# Fitting a Nanobody to an Acidic Patch on Methyltransferase D

How does a protein grip a surface that water already serves well? Our site is made mostly of loops and the end of a helix, with several aspartates lying among an arginine and a few nonpolar side chains. A binder that covers these charges and backbone groups has to compensate for the water it displaces.

The target is ribosomal RNA small subunit methyltransferase D from the Terrabacteria group, or possibly one domain of it: MTRIVAGVAGGRRLRVPPAGTRPTSDRVREALFSMLCARMDFDGIRVLDLYAGSGALGLEALSRGASHALLVESDRKAAAVVRGNIADLGLPGAELRPGTVSSVLSTPPAEPYDLVLSDPPYALDAIQITADLTALTTNNWLYPDALVVVERATRSPETTWPPGFSPQRTRRYGETRIESADYEPR

The starting binder is a nanobody of 122 residues: QVQLQESGGGLVQAGGSLRLSCAASGTSFRRSRFGWYRQAPGKERELVASISRLGSTNYADSVKGRFTISRDNAKNTVYLQMNSLKPEDTAVYYCAVLAFSLGTGAYVALYWGQGTQVTVSS

Every structure and binding effect here is predicted by computation rather than measured. Residues are numbered sequentially along each chain, without an antibody scheme, and the binder's variable loops are called CDR1, CDR2 and CDR3. Each design makes one edit to the best binder so far, the incumbent.

## 1. S32R

What should we expect S32R to do to binding? Probably improve it. The binder's S32, in CDR1, only grazes target D41. Arginine reaches farther, lying against target R39 and hydrogen bonding to the backbone of target A38, while binder S28 gains a hydrogen bond to target D145. A long hydrogen-bond donor seems to suit this helix end, so we carry R32 forward.

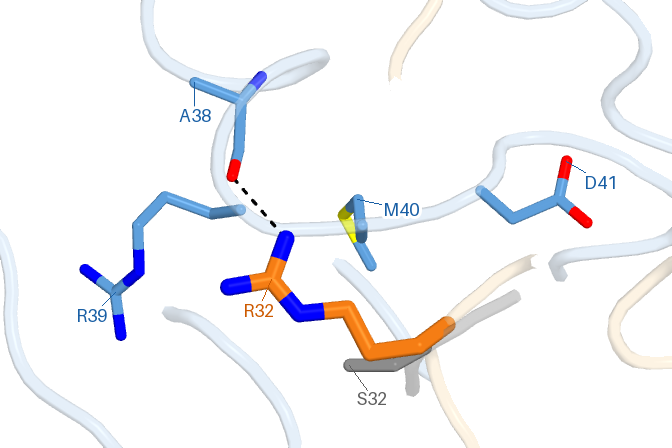
S32R beside target A38, R39, M40 and D41, with the old side chain gray, the new one orange and target residues blue. These views use one predicted model apiece and draw its polar contacts as dashes; the text counts only contacts that most of the models share.

## 2. L110D

Would you call L110D beneficial, detrimental or neutral? Detrimental, by prediction. The binder's L110, in CDR3, rests against target A38, and with aspartate the complex cannot be modelled with confidence. An alanine methyl group offers a charge no partner, which may explain the preference for leucine.

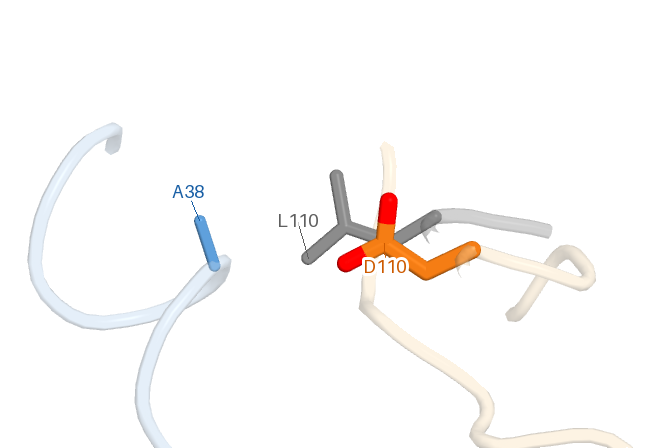
L110D beside target A38.

## 3. Y107R

We need a binder at least as good as the incumbent, so does Y107R clear that bar? No, it is predicted to fall short. Tyrosine and arginine alike only brush target D41, and the added charge forms no salt bridge. Binder S52 and R53 both lose their packing against target D43, so the cost may be indirect.

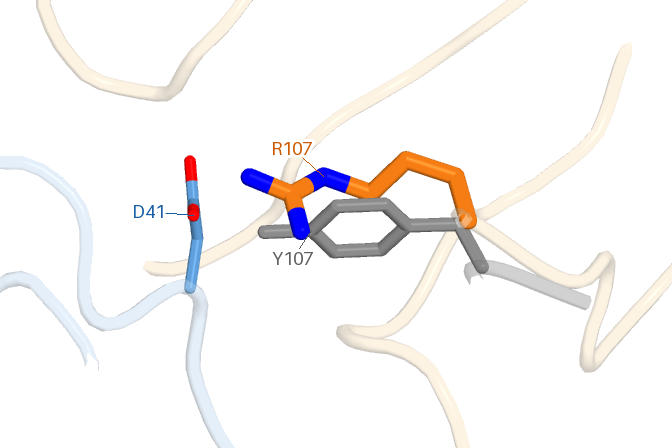
Y107R near target D41.

## 4. L102R

Can you tell whether L102R damages the interface? Yes, predicted binding suffers. This CDR3 leucine lies against target A6 and R64. Arginine instead meets target E30 and forms a salt bridge, but also brings its positive charge near target R64. Repulsion and the lost leucine packing plausibly outweigh the new pairing.

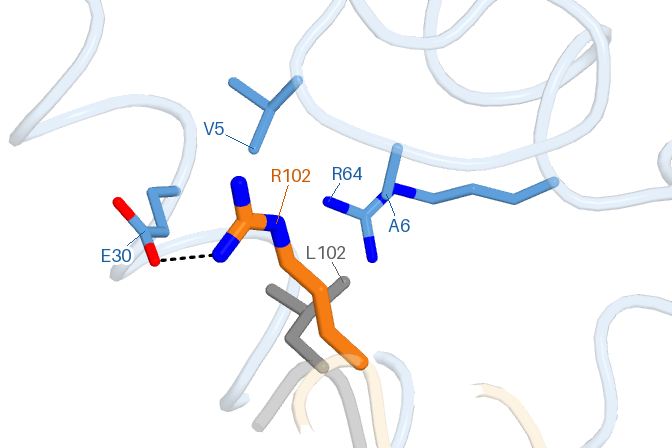
L102R among target V5, A6, E30 and R64.

## 5. S52P

What is the expected outcome of S52P? Probably diminished binding. The binder's S52, in CDR2, sits against target D43 and hydrogen bonds to it. Proline has no hydroxyl and hardly reaches target D41 or D43. Neighbouring binder R53 also loses its hold on D43, suggesting that the rigid ring disturbs the loop.

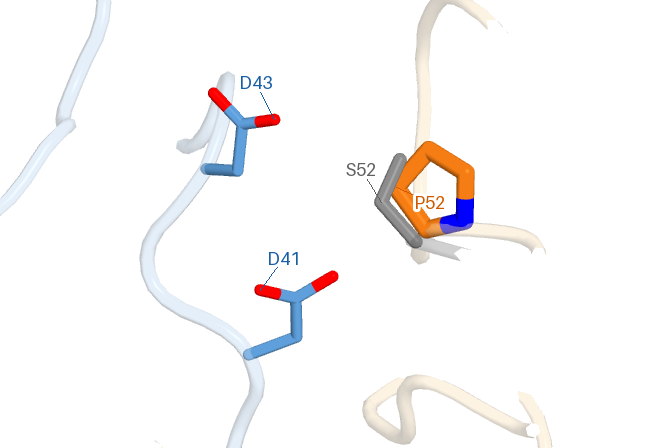
S52P beside target D41 and D43.

## 6. F100V

Which word fits F100V: beneficial, detrimental or neutral? Neutral, as the two designs are predicted to bind about equally. The CDR3 phenylalanine only skims target C37, and valine makes no lasting contact. The ring apparently contributes little, but with nothing gained, the incumbent stays.

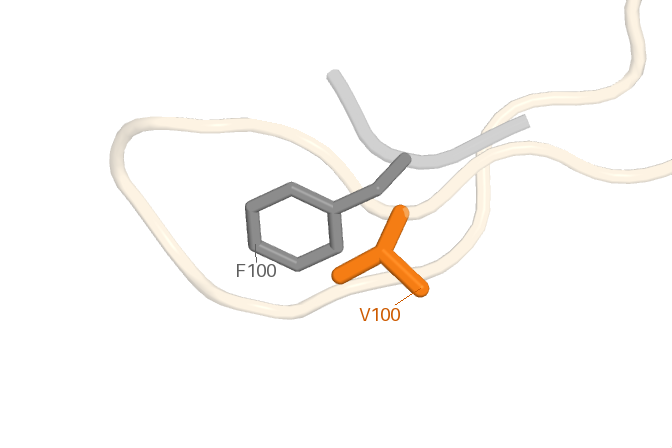
F100V, with no target residue close enough to be drawn.

## 7. A99V

Is the A99V design at least as good as the incumbent? No, its computed binding is weaker. The binder's A99 lies at the very edge of contact with target C37 and A38, whereas valine packs against A38. That added contact does not explain the loss, though a branched side chain might crowd the base of CDR3.

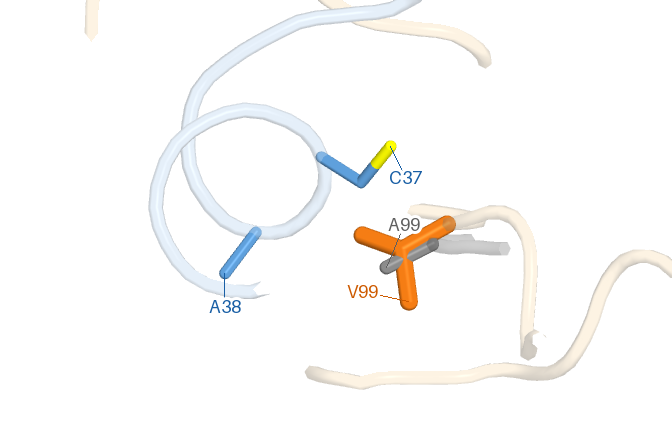
A99V next to target C37 and A38.

## 8. R32A

Does R32A harm the interface? Yes, binding is expected to suffer. Alanine gives up the hydrogen bond to the target's A38 backbone and the packing on its R39, leaving a glancing touch on its D41. Binder F100 settles against target C37, but this apparently cannot replace arginine's reach.

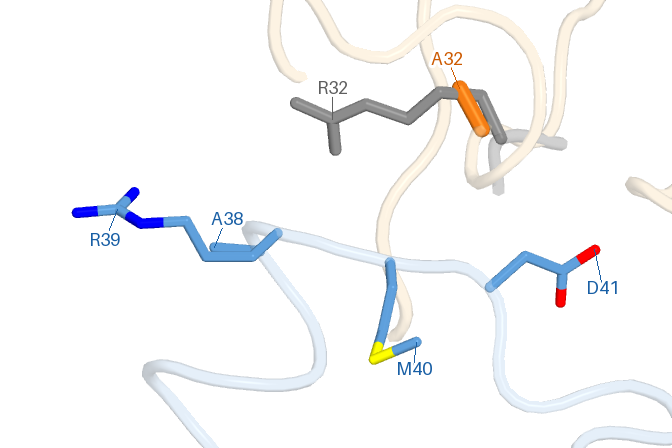
R32A with target A38, R39, M40 and D41.

## 9. R53Y

What does the prediction hold for R53Y? Greatly diminished binding. The binder's R53 packs against target D41, D43 and I45, hydrogen bonds to the backbone of target D43 and G44, and forms a salt bridge with target D114. Its own backbone also bonds to D41. Tyrosine yields no reliable arrangement of the complex, so we can only infer that its large, stiff side chain fits this loop poorly.

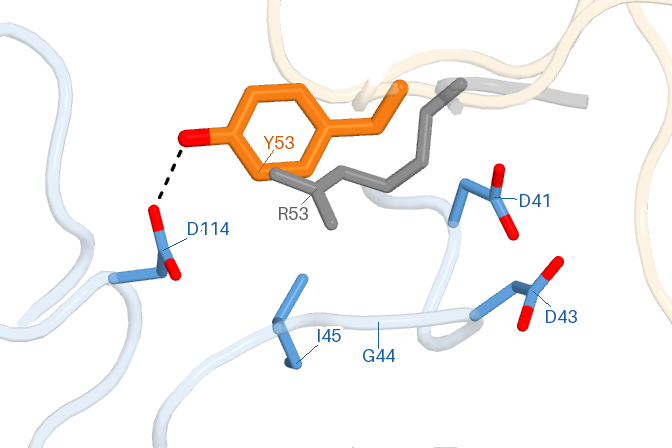
R53Y among target D41, D43, G44, I45 and D114.

## 10. R53H

Is R53H beneficial, detrimental or neutral? About neutral, in the prediction. Histidine keeps the packing and main-chain hydrogen bond with target D41, and still bonds to the backbone of target D43. The contacts with target G44, I45 and D114 go, as does binder S52's hold on D43. The salt bridge therefore looks dispensable, although the incumbent keeps R53.

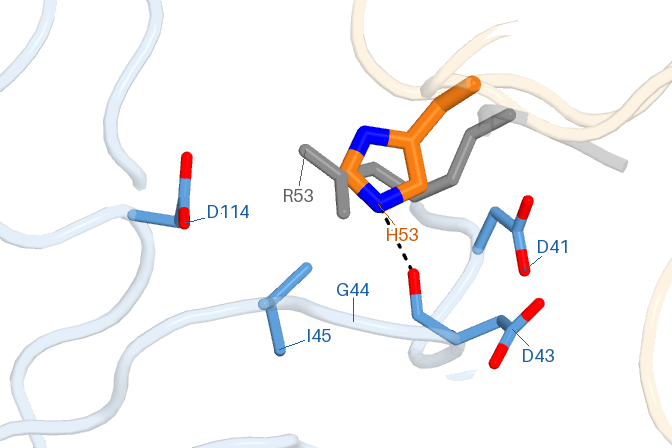
R53H among target D41, D43, G44, I45 and D114.

## 11. S52K

Does S52K meet the incumbent's standard? No, it falls short in modelled binding. Lysine touches target D43 without serine's hydrogen bond or any salt bridge, and binder R53 stops packing there. Binder F100 gains contact with target C37, and binder Y107 a hydrogen bond to target D41, without making up the difference. A small polar residue seems to fit better than a long cation.

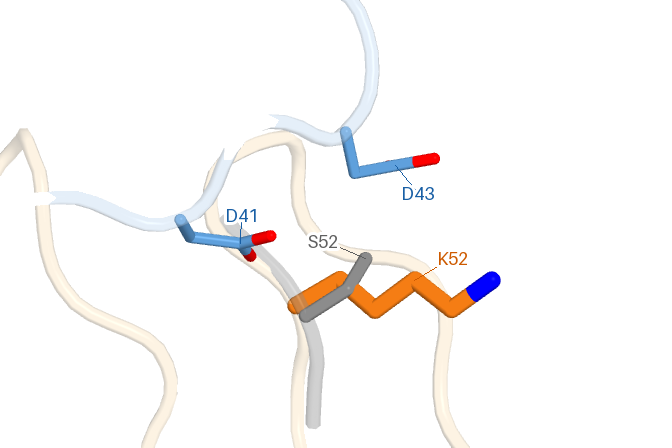
S52K beside target D41 and D43.

## 12. R32I

Would you say that R32I damages the interface? Yes, binding is predicted to weaken. Isoleucine merely grazes target R39, M40 and D41, and its side chain cannot hydrogen bond to target A38. Binder S28 also loses its bond to target D145, and binder R53 its packing on target D43. Nonpolar bulk appears to be no substitute for arginine here.

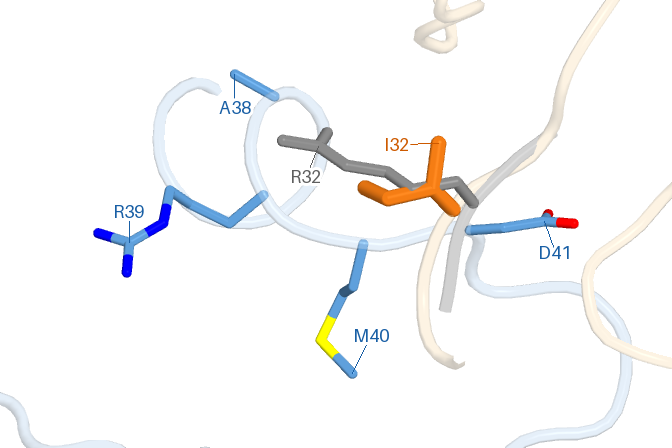
R32I with target A38, R39, M40 and D41.

## 13. R33H

What binding outcome do we expect from R33H? Probably a large loss. The binder's R33, in CDR1, lies against target D41 and forms a salt bridge with it. With histidine, no trustworthy bound structure emerges. Being shorter and mostly uncharged, histidine presumably cannot sustain that pairing.

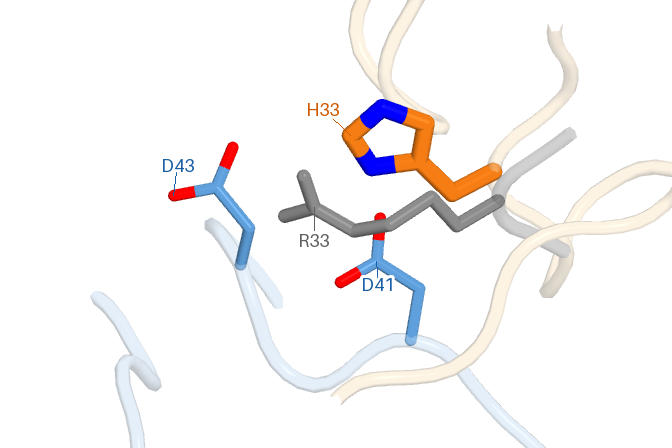
R33H near target D41 and D43.

## 14. R31L

How would you class R31L: beneficial, detrimental or neutral? Beneficial, according to the prediction. The binder's R31 forms a salt bridge with target D182 and bonds to the backbone of target D145, but sits near the like charge of target R39. Leucine gives up those interactions, and binder S28 loses its bond to D145.

Leucine does preserve the packing on target M40 and the backbone-to-backbone hydrogen bond with target D41, and it now lies against D145. Packing without repulsion may be worth more than the polar contacts surrendered. L31 joins R32 in the incumbent.

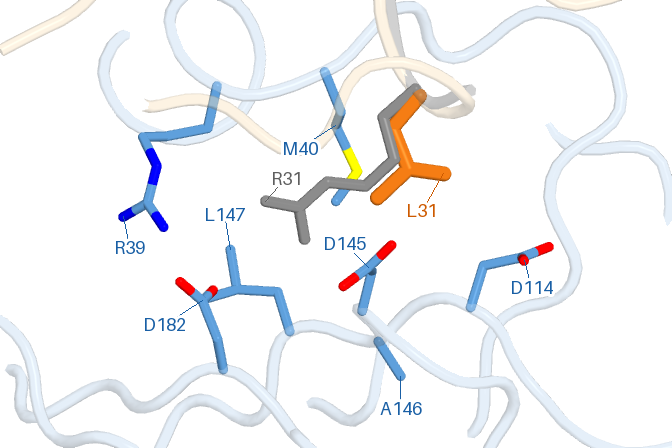
R31L among target R39, M40, D114, D145 and D182.

## 15. R33D

Can R33D match or surpass the incumbent? No, it is predicted to fall far short. The edit removes the arginine paired with target D41, and the binder can no longer be placed with confidence. Aspartate would set one negative charge against another. Taken with histidine, this suggests that the position needs a positive charge with enough reach.

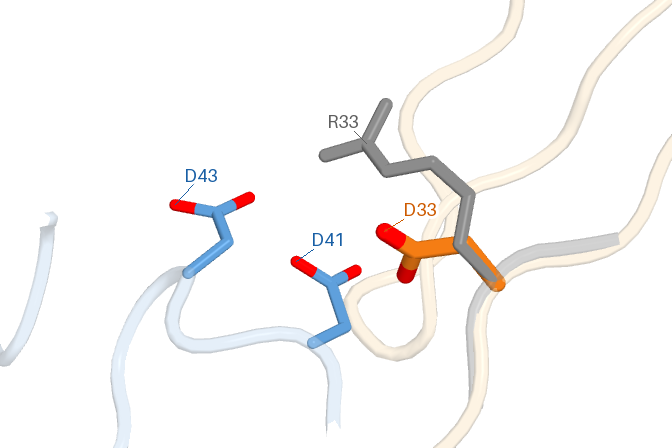
R33D laid onto the earlier design's pose, beside target D41 and D43.

## 16. L54N

Does L54N damage the interface? No, predicted binding benefits greatly. Leucine and asparagine both rest against target D43, and elsewhere binder L102 gains packing on target E30. These contacts do not explain so large an effect, though a polar amide may be more comfortable than a hydrocarbon beside a carboxylate. We carry N54 forward with L31 and R32.

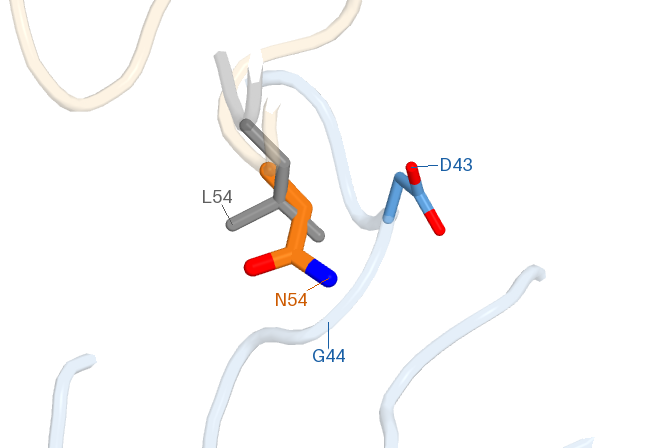
L54N beside target D43 and G44.

## 17. R53Y

What is the expected outcome of R53Y now that the binder carries L31 and N54? Probably much weaker binding. Tyrosine keeps the main-chain bond to target D41, packs on target D41, G44, I45 and D114, and hydrogen bonds to D114. Binder R33 even gains a salt bridge with target D43.

However, arginine's bonds to the target backbone at D43 and G44 vanish, binder S52 lets go of D43, and binder L31 leaves target D145. Histidine retained the bond to the D43 backbone and was tolerated, so that bond may be what tyrosine most lacks.

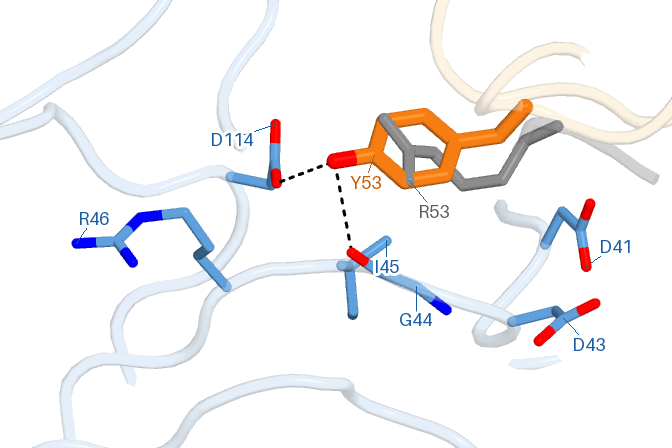
R53Y among target D41, D43, G44, I45, R46 and D114.

## 18. R32L

Is R32L a beneficial, detrimental or neutral edit? Strongly detrimental, by prediction. Leucine loses the bond to the backbone of target A38 and scarcely meets target R39 or D41. Binder R53 regains its salt bridge with target D114, without rescuing the design. Like serine, alanine and isoleucine, leucine seems to lack the necessary combination of length and a donor at the tip.

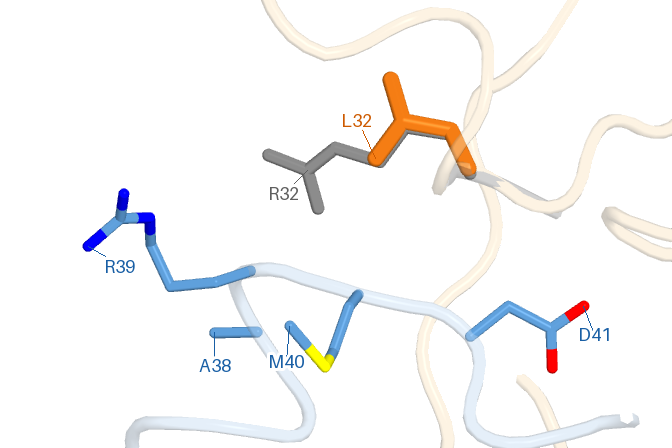
R32L with target A38, R39, M40 and D41.

## What this target wants

The best design combines R31L, S32R and L54N. It is predicted to bind far better than the start, and its interface is modelled with confidence.

Its sequence is: QVQLQESGGGLVQAGGSLRLSCAASGTSFRLRRFGWYRQAPGKERELVASISRNGSTNYADSVKGRFTISRDNAKNTVYLQMNSLKPEDTAVYYCAVLAFSLGTGAYVALYWGQGTQVTVSS

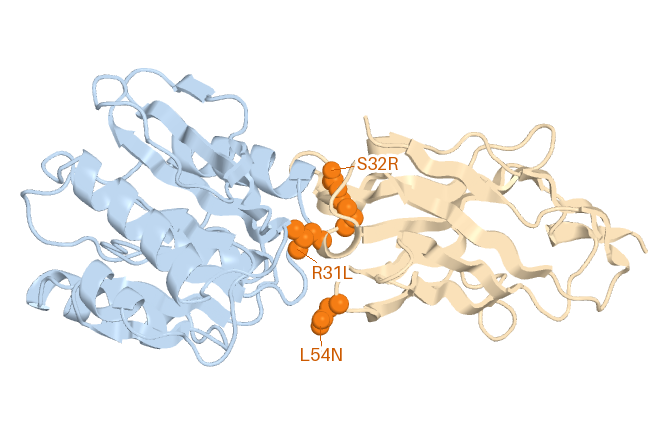
The whole final complex, with the target pale blue, the binder pale orange and the side chains that differ from the start as orange spheres.

The predictions favor an interface carried by CDR1 and CDR2, centred on target D41 and D43. In CDR1 they favor arginine at 33 to pair with D41, arginine at 32 to reach the target's A38 backbone, and leucine over arginine at 31, against target M40. Binder R30 pairs with target D114, though no edit tests its importance.

In CDR2 they favor a small hydrogen-bonding serine at 52, asparagine over leucine at 54, and a residue at 53 that bonds to the target's D43 backbone, as arginine and histidine do. Binder S56, also untested, hydrogen bonds to D43 as well. In CDR3 they favor keeping nonpolar leucines at 102 and 110, a small alanine at 99 and tyrosine at 107, while position 100 tolerates valine.

The predictions weigh most heavily against histidine or aspartate at binder position 33, tyrosine at 53 and leucine at 32. They also discourage adding positive charge simply because the site is acidic, since it is a setback at 52, 102 and 107. Charge appears to pay when the side chain fits its space and reaches a suitable partner without displacing useful contacts.